Substitutions in a minibinder against bacterial Veg protein

The target is the bacterial Veg protein: MKNSLSEIRKKIEAHLGEKVRVRANKGRKKIEEKYGVLEETYPCLFTVKIVEAGHKVSYSYAELLTREVEVELCSTRQKIL

The starting minibinder is: SRERLKLVIALFAKMWMLALEDSPKIARKVIRLMRKYVNRLLNEDMSGKEFRRFVREMVKELNKVIKKVKNPEIAKQMRQAIKTFQKEVKKLQ

The two are predicted to dock like this:
Amino acid sequence: MKNSLSEIRKKIEAHLGEKVRVRANKGRKKIEEKYGVLEETYPCLFTVKIVEAGHKVSYSYAELLTREVEVELCSTRQKIL
Amino acid sequence: SRERLKLVIALFAKMWMLALEDSPKIARKVIRLMRKYVNRLLNEDMSGKEFRRFVREMVKELNKVIKKVKNPEIAKQMRQAIKTFQKEVKKLQ
């Protein structure tokens, strides 16, 4: 578990500043899709600055592991996890 | 501020690691609270009074989660993490 989170954090860090599409399962069958720029990493979460509104949203690395959140690079269309 | 954000995130990181030792259900509750309060702090410019209210509300919600923790040693460590966080918050004032 901890090693996997460290690996995910490193992958996100490698792409800081890049534009991403984030797909998040919000529960109740709501899927949200947002475009933003990978901004910063922290021990258990990373932040994205949303391009439309300019506000920031956080996502946990745990949500990437469970695939409740998916992050795709806009430039290559490759998923980070 | 950035220092406020760092303290809140550090608290949630500790809470989440402890929650994982208890159950997936508790860990999901901690993640949900982390998103709620971190997102507010990322996007709101709070006065000192507003931040004190923010911390009070956040701690109340964390305590509700701790009451559902089955392992009393985990619950004790979670309460200690909150106490340590509150001491660090006071140093910022």

All structures and effects here come from comparing computed models, not from measurement.

What does L11F+Y37H do to the starting design? Predicted affinity increases. Neither position holds a steady contact with the target before or after, but binder Arg35 gains a hydrogen bond to the backbone of target Ser58 and packs against Glu63. The benefit is probably indirect, and could come from either substitution. This mutant becomes the parent sequence.

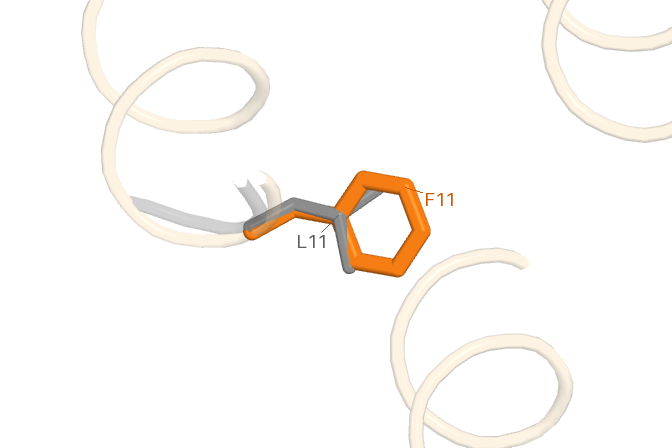
L11F, with no target residue close enough to draw; close-ups show old side chains in gray, new ones in orange and target residues in blue. Throughout, dashed lines are the polar contacts of just the one model drawn; the description keeps to bonds found in a majority of the models.

What about N39D, in the binder's second helix? Predicted affinity increases again, and the substitution is carried forward. Like asparagine, aspartate rests against target Val57 and hydrogen-bonds to Ser58, including its backbone. The unchanged contacts do not explain the gain, though a carboxylate may accept those bonds more strongly.

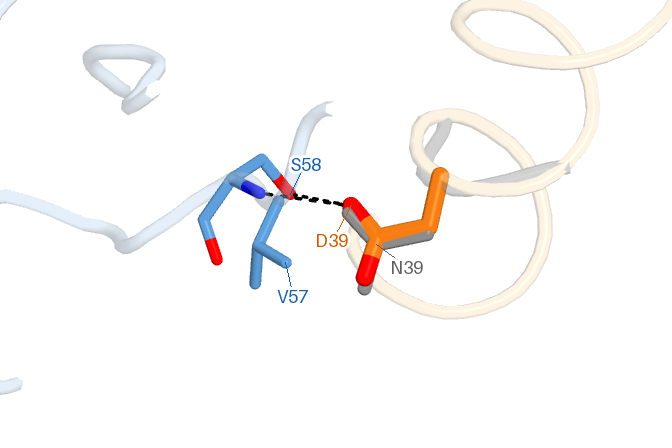
N39D with target Val57 and Ser58.

How does R2H+D39Q fare? Predicted affinity decreases sharply, and the parent sequence stays. The mutant cannot be placed confidently on the target. Histidine would hardly replace binder Arg2's salt bridge to target Glu40, and glutamine may overreach Ser58, but the two effects cannot be separated.

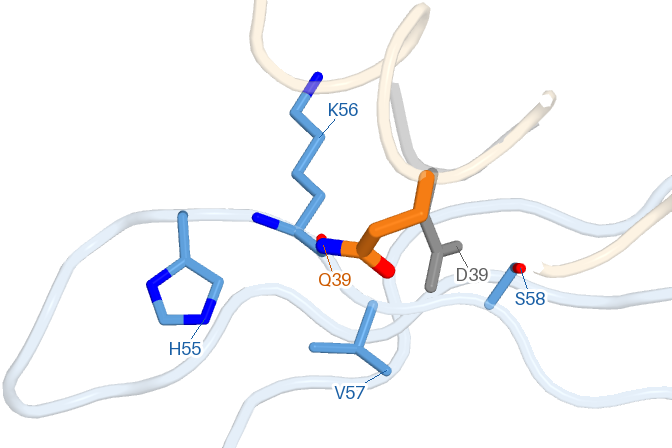
D39Q with target His55, Lys56, Val57 and Ser58.

What follows from I9M+R35N? A large decrease in predicted affinity. Methionine still lies against target Tyr42 and Leu45, as isoleucine did. Asparagine hydrogen-bonds to target Ser58 and Glu63, but lacks arginine's salt bridge to Glu63 and its packing against Tyr59. Binder Met34 also leaves target Cys44. The lost charge is a plausible cause, though I9M may contribute.

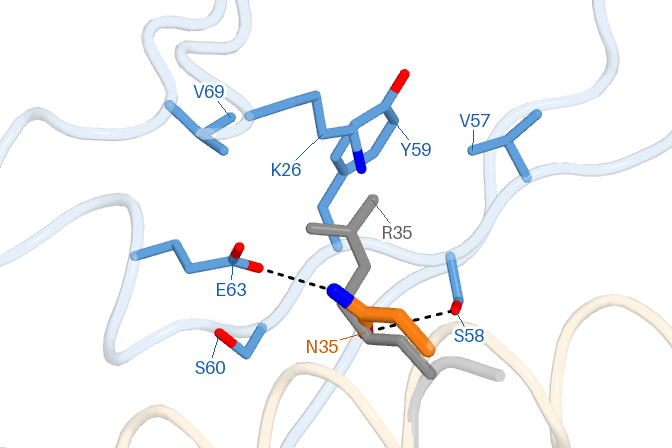
R35N with target Ser58, Tyr59 and Glu63 among its neighbors.

And if the second helix takes I31L+R35W? Predicted affinity decreases steeply, with no reliable binding arrangement. In the parent sequence, both binder residues touch target Glu63. Leucine changes the branching at one position, while tryptophan puts a bulky, neutral ring at the other, and either could disturb that patch.

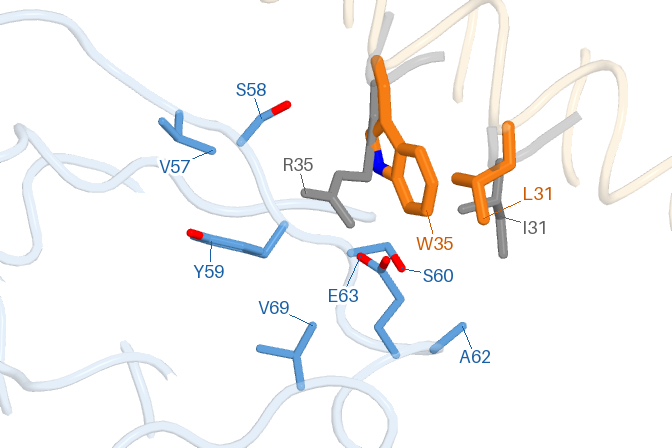
R35W and I31L with target Ser58, Tyr59, Ala62 and Glu63.

Does L20I+D39Y make a difference? Predicted affinity is about the same, so the parent sequence is kept. Isoleucine loses binder Leu20's contact with target Met1. Tyrosine gives up the bonds to target Ser58 and lies against His55 and Val57, while binder Leu42 also reaches Val57. Binder Arg35 loses its Ser58 bond and its packing on Glu63. The new packing may offset these losses, so aspartate's hydrogen bonds seem replaceable.

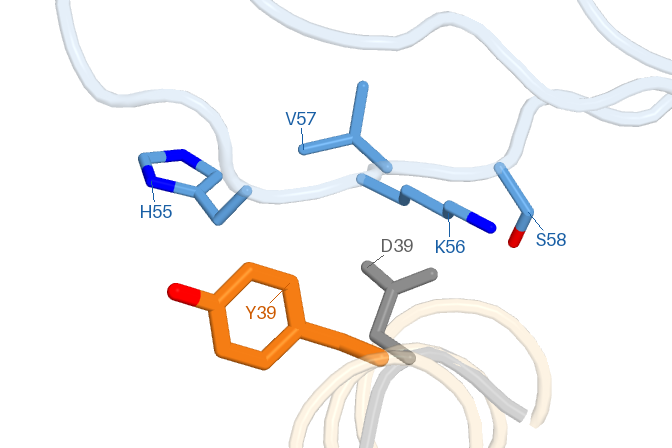
D39Y with target His55, Lys56, Val57 and Ser58.

What happens with L20I+R35M? Here predicted affinity decreases greatly. The contact with target Met1 disappears again. Methionine spreads over target Leu45, Ser58, Tyr59 and Ser60, but makes neither arginine's salt bridge nor its hydrogen bond, and binder Asn43 stops packing against target Lys56. Since L20I was tolerated in the previous mutant, R35M is the likelier cause.

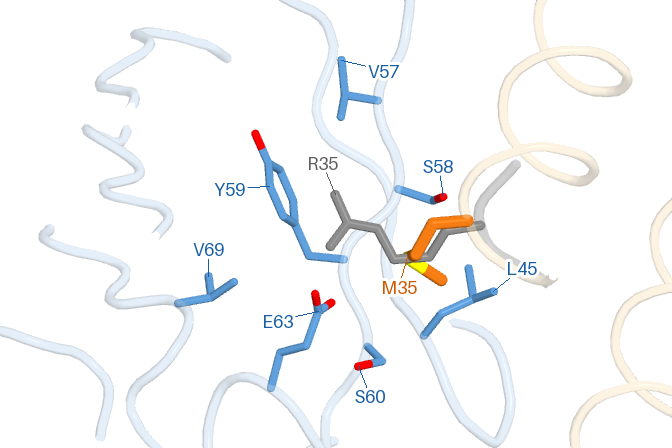
R35M with target Leu45, Ser58, Tyr59, Ser60 and Glu63.

What does K76R bring to the fourth helix? Predicted affinity is essentially unchanged, and the substitution is not kept. One positive side chain replaces another, and neither has a lasting contact with the target.

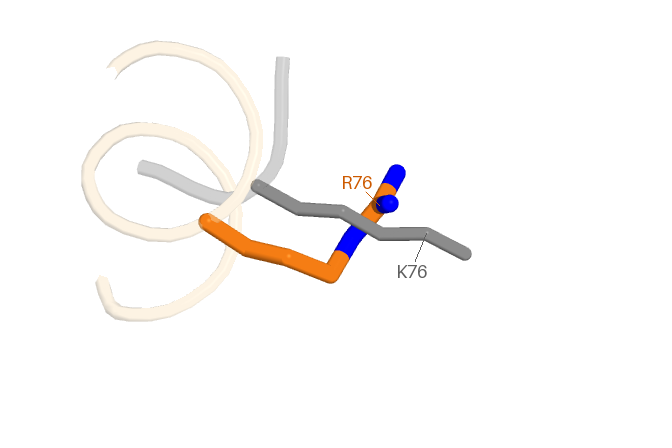
K76R, with no target residue near enough to show.

How about K36G, in the second helix? Predicted affinity decreases, although neither residue steadily touches the target. Binder Met34 loses target Cys44 and Leu45, and binder Phe12 takes up those contacts. Glycine tends to destabilize helices, so it may loosen the one that carries much of the interface.

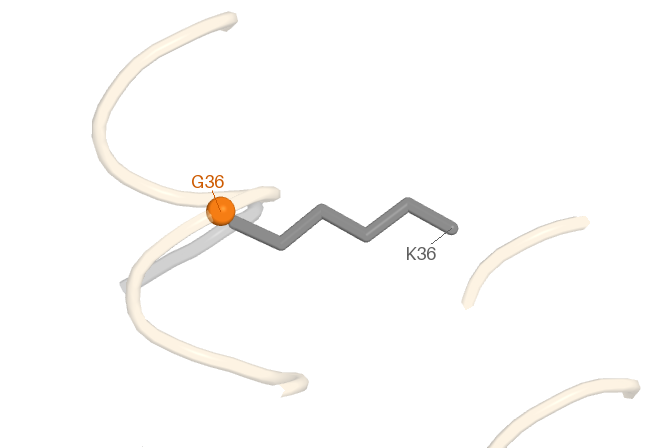
K36G, with no target residue in drawing range.

Where does I31A+N43Q lead? To a large decrease in predicted affinity. Alanine no longer reaches target Glu63. Binder Asn43 packed against target Lys56 and hydrogen-bonded to its backbone, whereas the longer glutamine only grazes His55 and Lys56. Binder Arg35 also loses its bond to target Ser58. Both ends of this stretch of helix give up contacts, so neither substitution can be singled out.

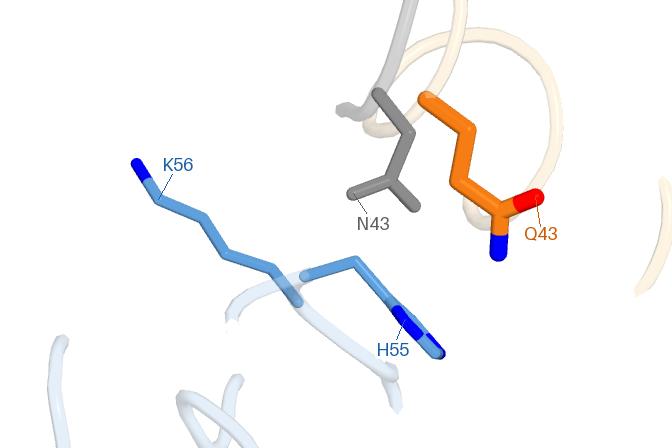
N43Q with target His55 and Lys56.

What is the effect of I9Y, in the first helix? Predicted affinity decreases drastically, and the model finds no dependable placement. Binder Ile9 sat against target Tyr42 and Leu45. Methionine kept those contacts earlier, so the rigid tyrosine ring and its polar tip probably fit this hydrophobic patch poorly.

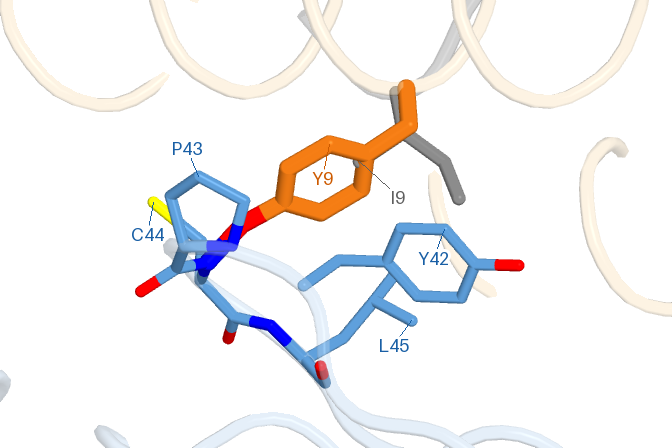
I9Y with target Tyr42, Pro43, Cys44 and Leu45.

What does R28Y+R35Q yield? Predicted affinity decreases by a wide margin. Binder position 28 only brushes target Glu68 with either side chain. Glutamine hydrogen-bonds to target Glu63 but drops arginine's other contacts, while binder Ile31 leaves Glu63 and binder Leu5 leaves target Tyr42. Binder Arg32 now forms a salt bridge with Glu63, which suggests that a nearby charge cannot stand in for everything Arg35 does.

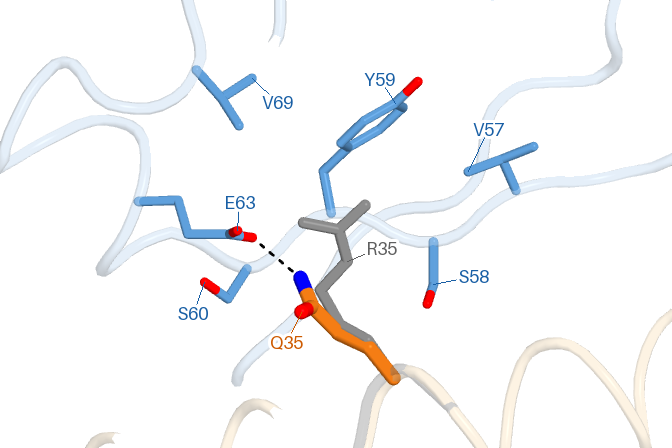
R35Q with target Ser58, Tyr59 and Glu63 among the residues shown.

How does the binder respond to A13E+L42F? Its predicted affinity decreases heavily, and no trustworthy complex emerges. Binder Ala13 touched target Cys44, and binder Leu42 lay against target Thr47 and Lys56. A buried carboxylate at the first site or a crowded ring at the second could each account for this.

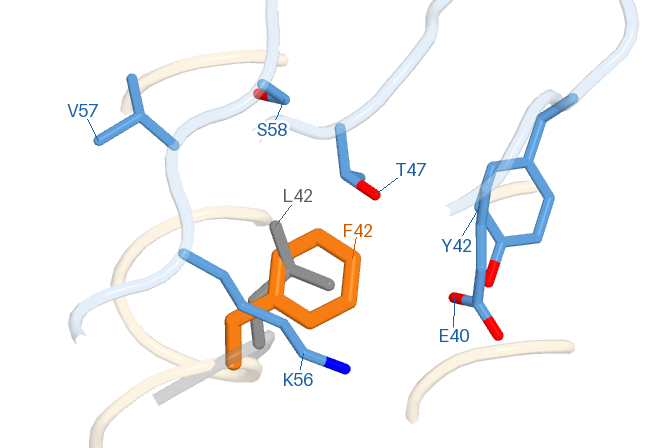
L42F with target Tyr42, Thr47 and Lys56 among its surroundings.

What comes of L5K+V38Y? Predicted affinity decreases severely, again without a confident placement. Binder Leu5 covered target Tyr42, and binder Val38 covered target Leu45. The mutant brings both a charge and a large ring to this hydrophobic surface, and either may be disruptive.

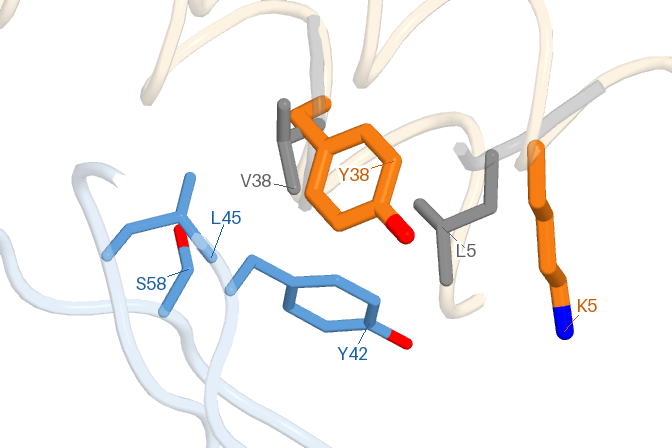
V38Y and L5K with target Tyr42, Leu45 and Ser58.

Does K60R, in the third helix, matter? Predicted affinity hardly moves, and the parent sequence remains. The charge is conserved, and neither side chain engages the target consistently.

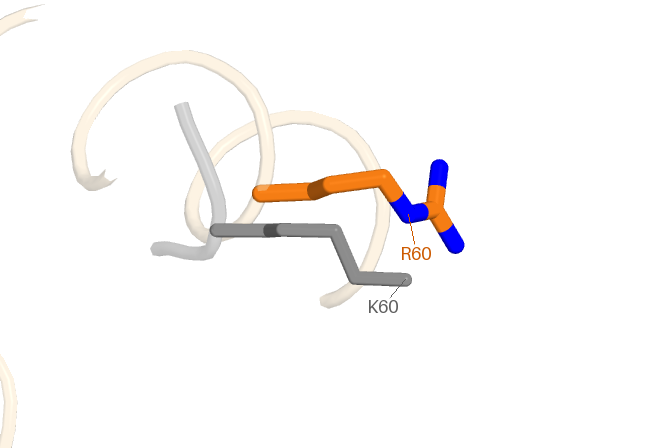
K60R, with no target residue close enough to appear.

What do we get from A13S+W16L? Predicted affinity increases, and this mutant becomes the parent sequence. Serine keeps alanine's contact with target Cys44. Leucine gives up tryptophan's packing against target Leu5 and Ala62 and only skims Cys44. Binder Met17 now meets target Lys2, while binder Leu5 leaves target Tyr42. The first helix may settle better without the large ring, but the contacts do not clearly explain the gain or assign it to one substitution.

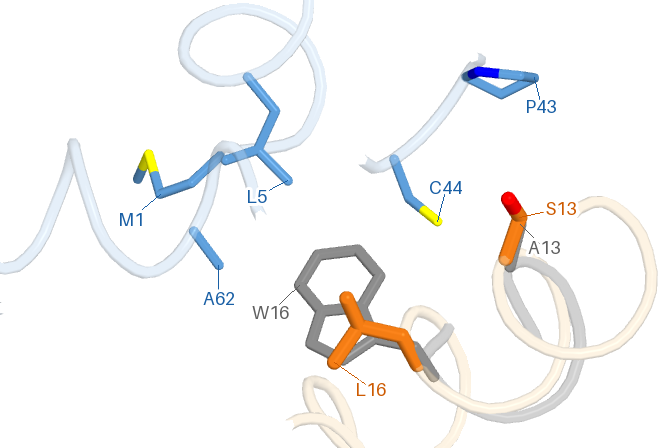
W16L and A13S with target Met1, Leu5, Pro43, Cys44 and Ala62.

What does I31Y do on this background? Predicted affinity decreases strongly. Isoleucine touched target Glu63, whereas tyrosine also reaches Ala62 and Glu68 and hydrogen-bonds to the latter. Binder Arg28 and Met34 gain packing on target Glu68 and Ser60, respectively, but binder Arg35 stops packing against Glu63. The ring may displace that arginine; in any case, added contacts need not mean a better design.

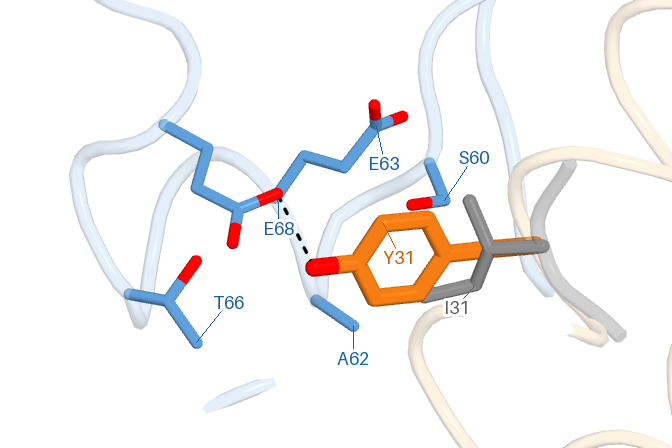
I31Y with target Ser60, Ala62, Glu63 and Glu68.

And what of I9M+D39E? Predicted affinity decreases sharply, and the binding arrangement becomes uncertain. Methionine replaces the branched isoleucine that lay against target Tyr42 and Leu45, and glutamate holds its charge farther out than the aspartate that bonded to target Ser58. I9M and D39Q each appeared in an earlier mutant with a large decrease, so both substitutions here are suspect.

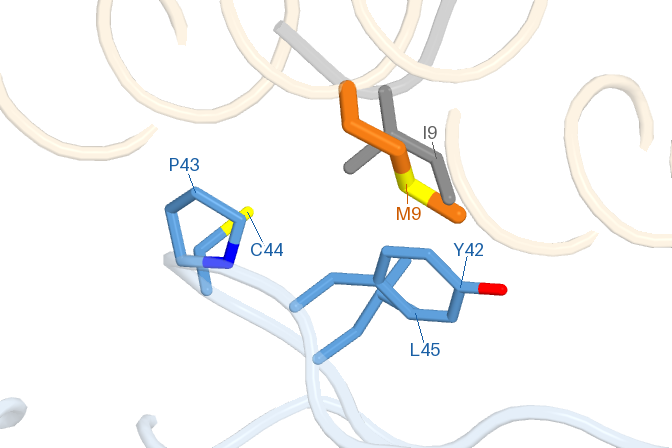
I9M with target Tyr42, Pro43, Cys44 and Leu45.

The best design overall carries L11F+Y37H+N39D+A13S+W16L. Its modelled interface is confident, and its predicted affinity is far higher than at the start.

Its sequence is: SRERLKLVIAFFSKMLMLALEDSPKIARKVIRLMRKHVDRLLNEDMSGKEFRRFVREMVKELNKVIKKVKNPEIAKQMRQAIKTFQKEVKKLQ

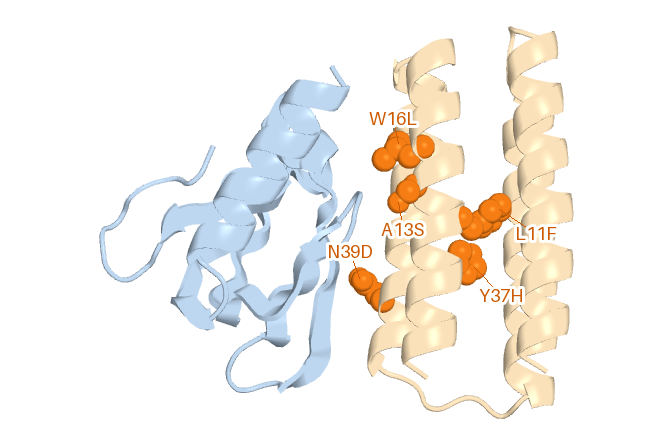
The final complex, with the target in pale blue, the binder in pale orange and side chains that differ from the start as orange spheres.

So what does Veg want from a binder? The predictions favor aliphatic side chains on its Tyr42, Cys44 and Leu45 patch, supplied by binder Ile9, Met34 and Val38, with a small residue at position 13. Nearby, binder Leu42 covers target Thr47 and Lys56, and binder Arg2 pairs with target Glu40. Along the target's strand from His55 to Ser60, they favor short polar groups that reach the backbone: binder Asp39 at Ser58 and Asn43 at Lys56. Tyrosine at position 39 is tolerated alongside L20I, but brings no gain.

At target Glu63, the models prefer binder Ile31 beside Arg35, which combines a salt bridge, a backbone hydrogen bond and packing against Tyr59. Every mutant lacking that arginine has much lower predicted affinity, although each carries a second substitution. The clearest things to avoid are tyrosine at binder positions 9 and 31 and glycine at 36. The paired substitutions also suggest caution with glutamine or glutamate at 39, and with new charge or bulk over the hydrophobic patch.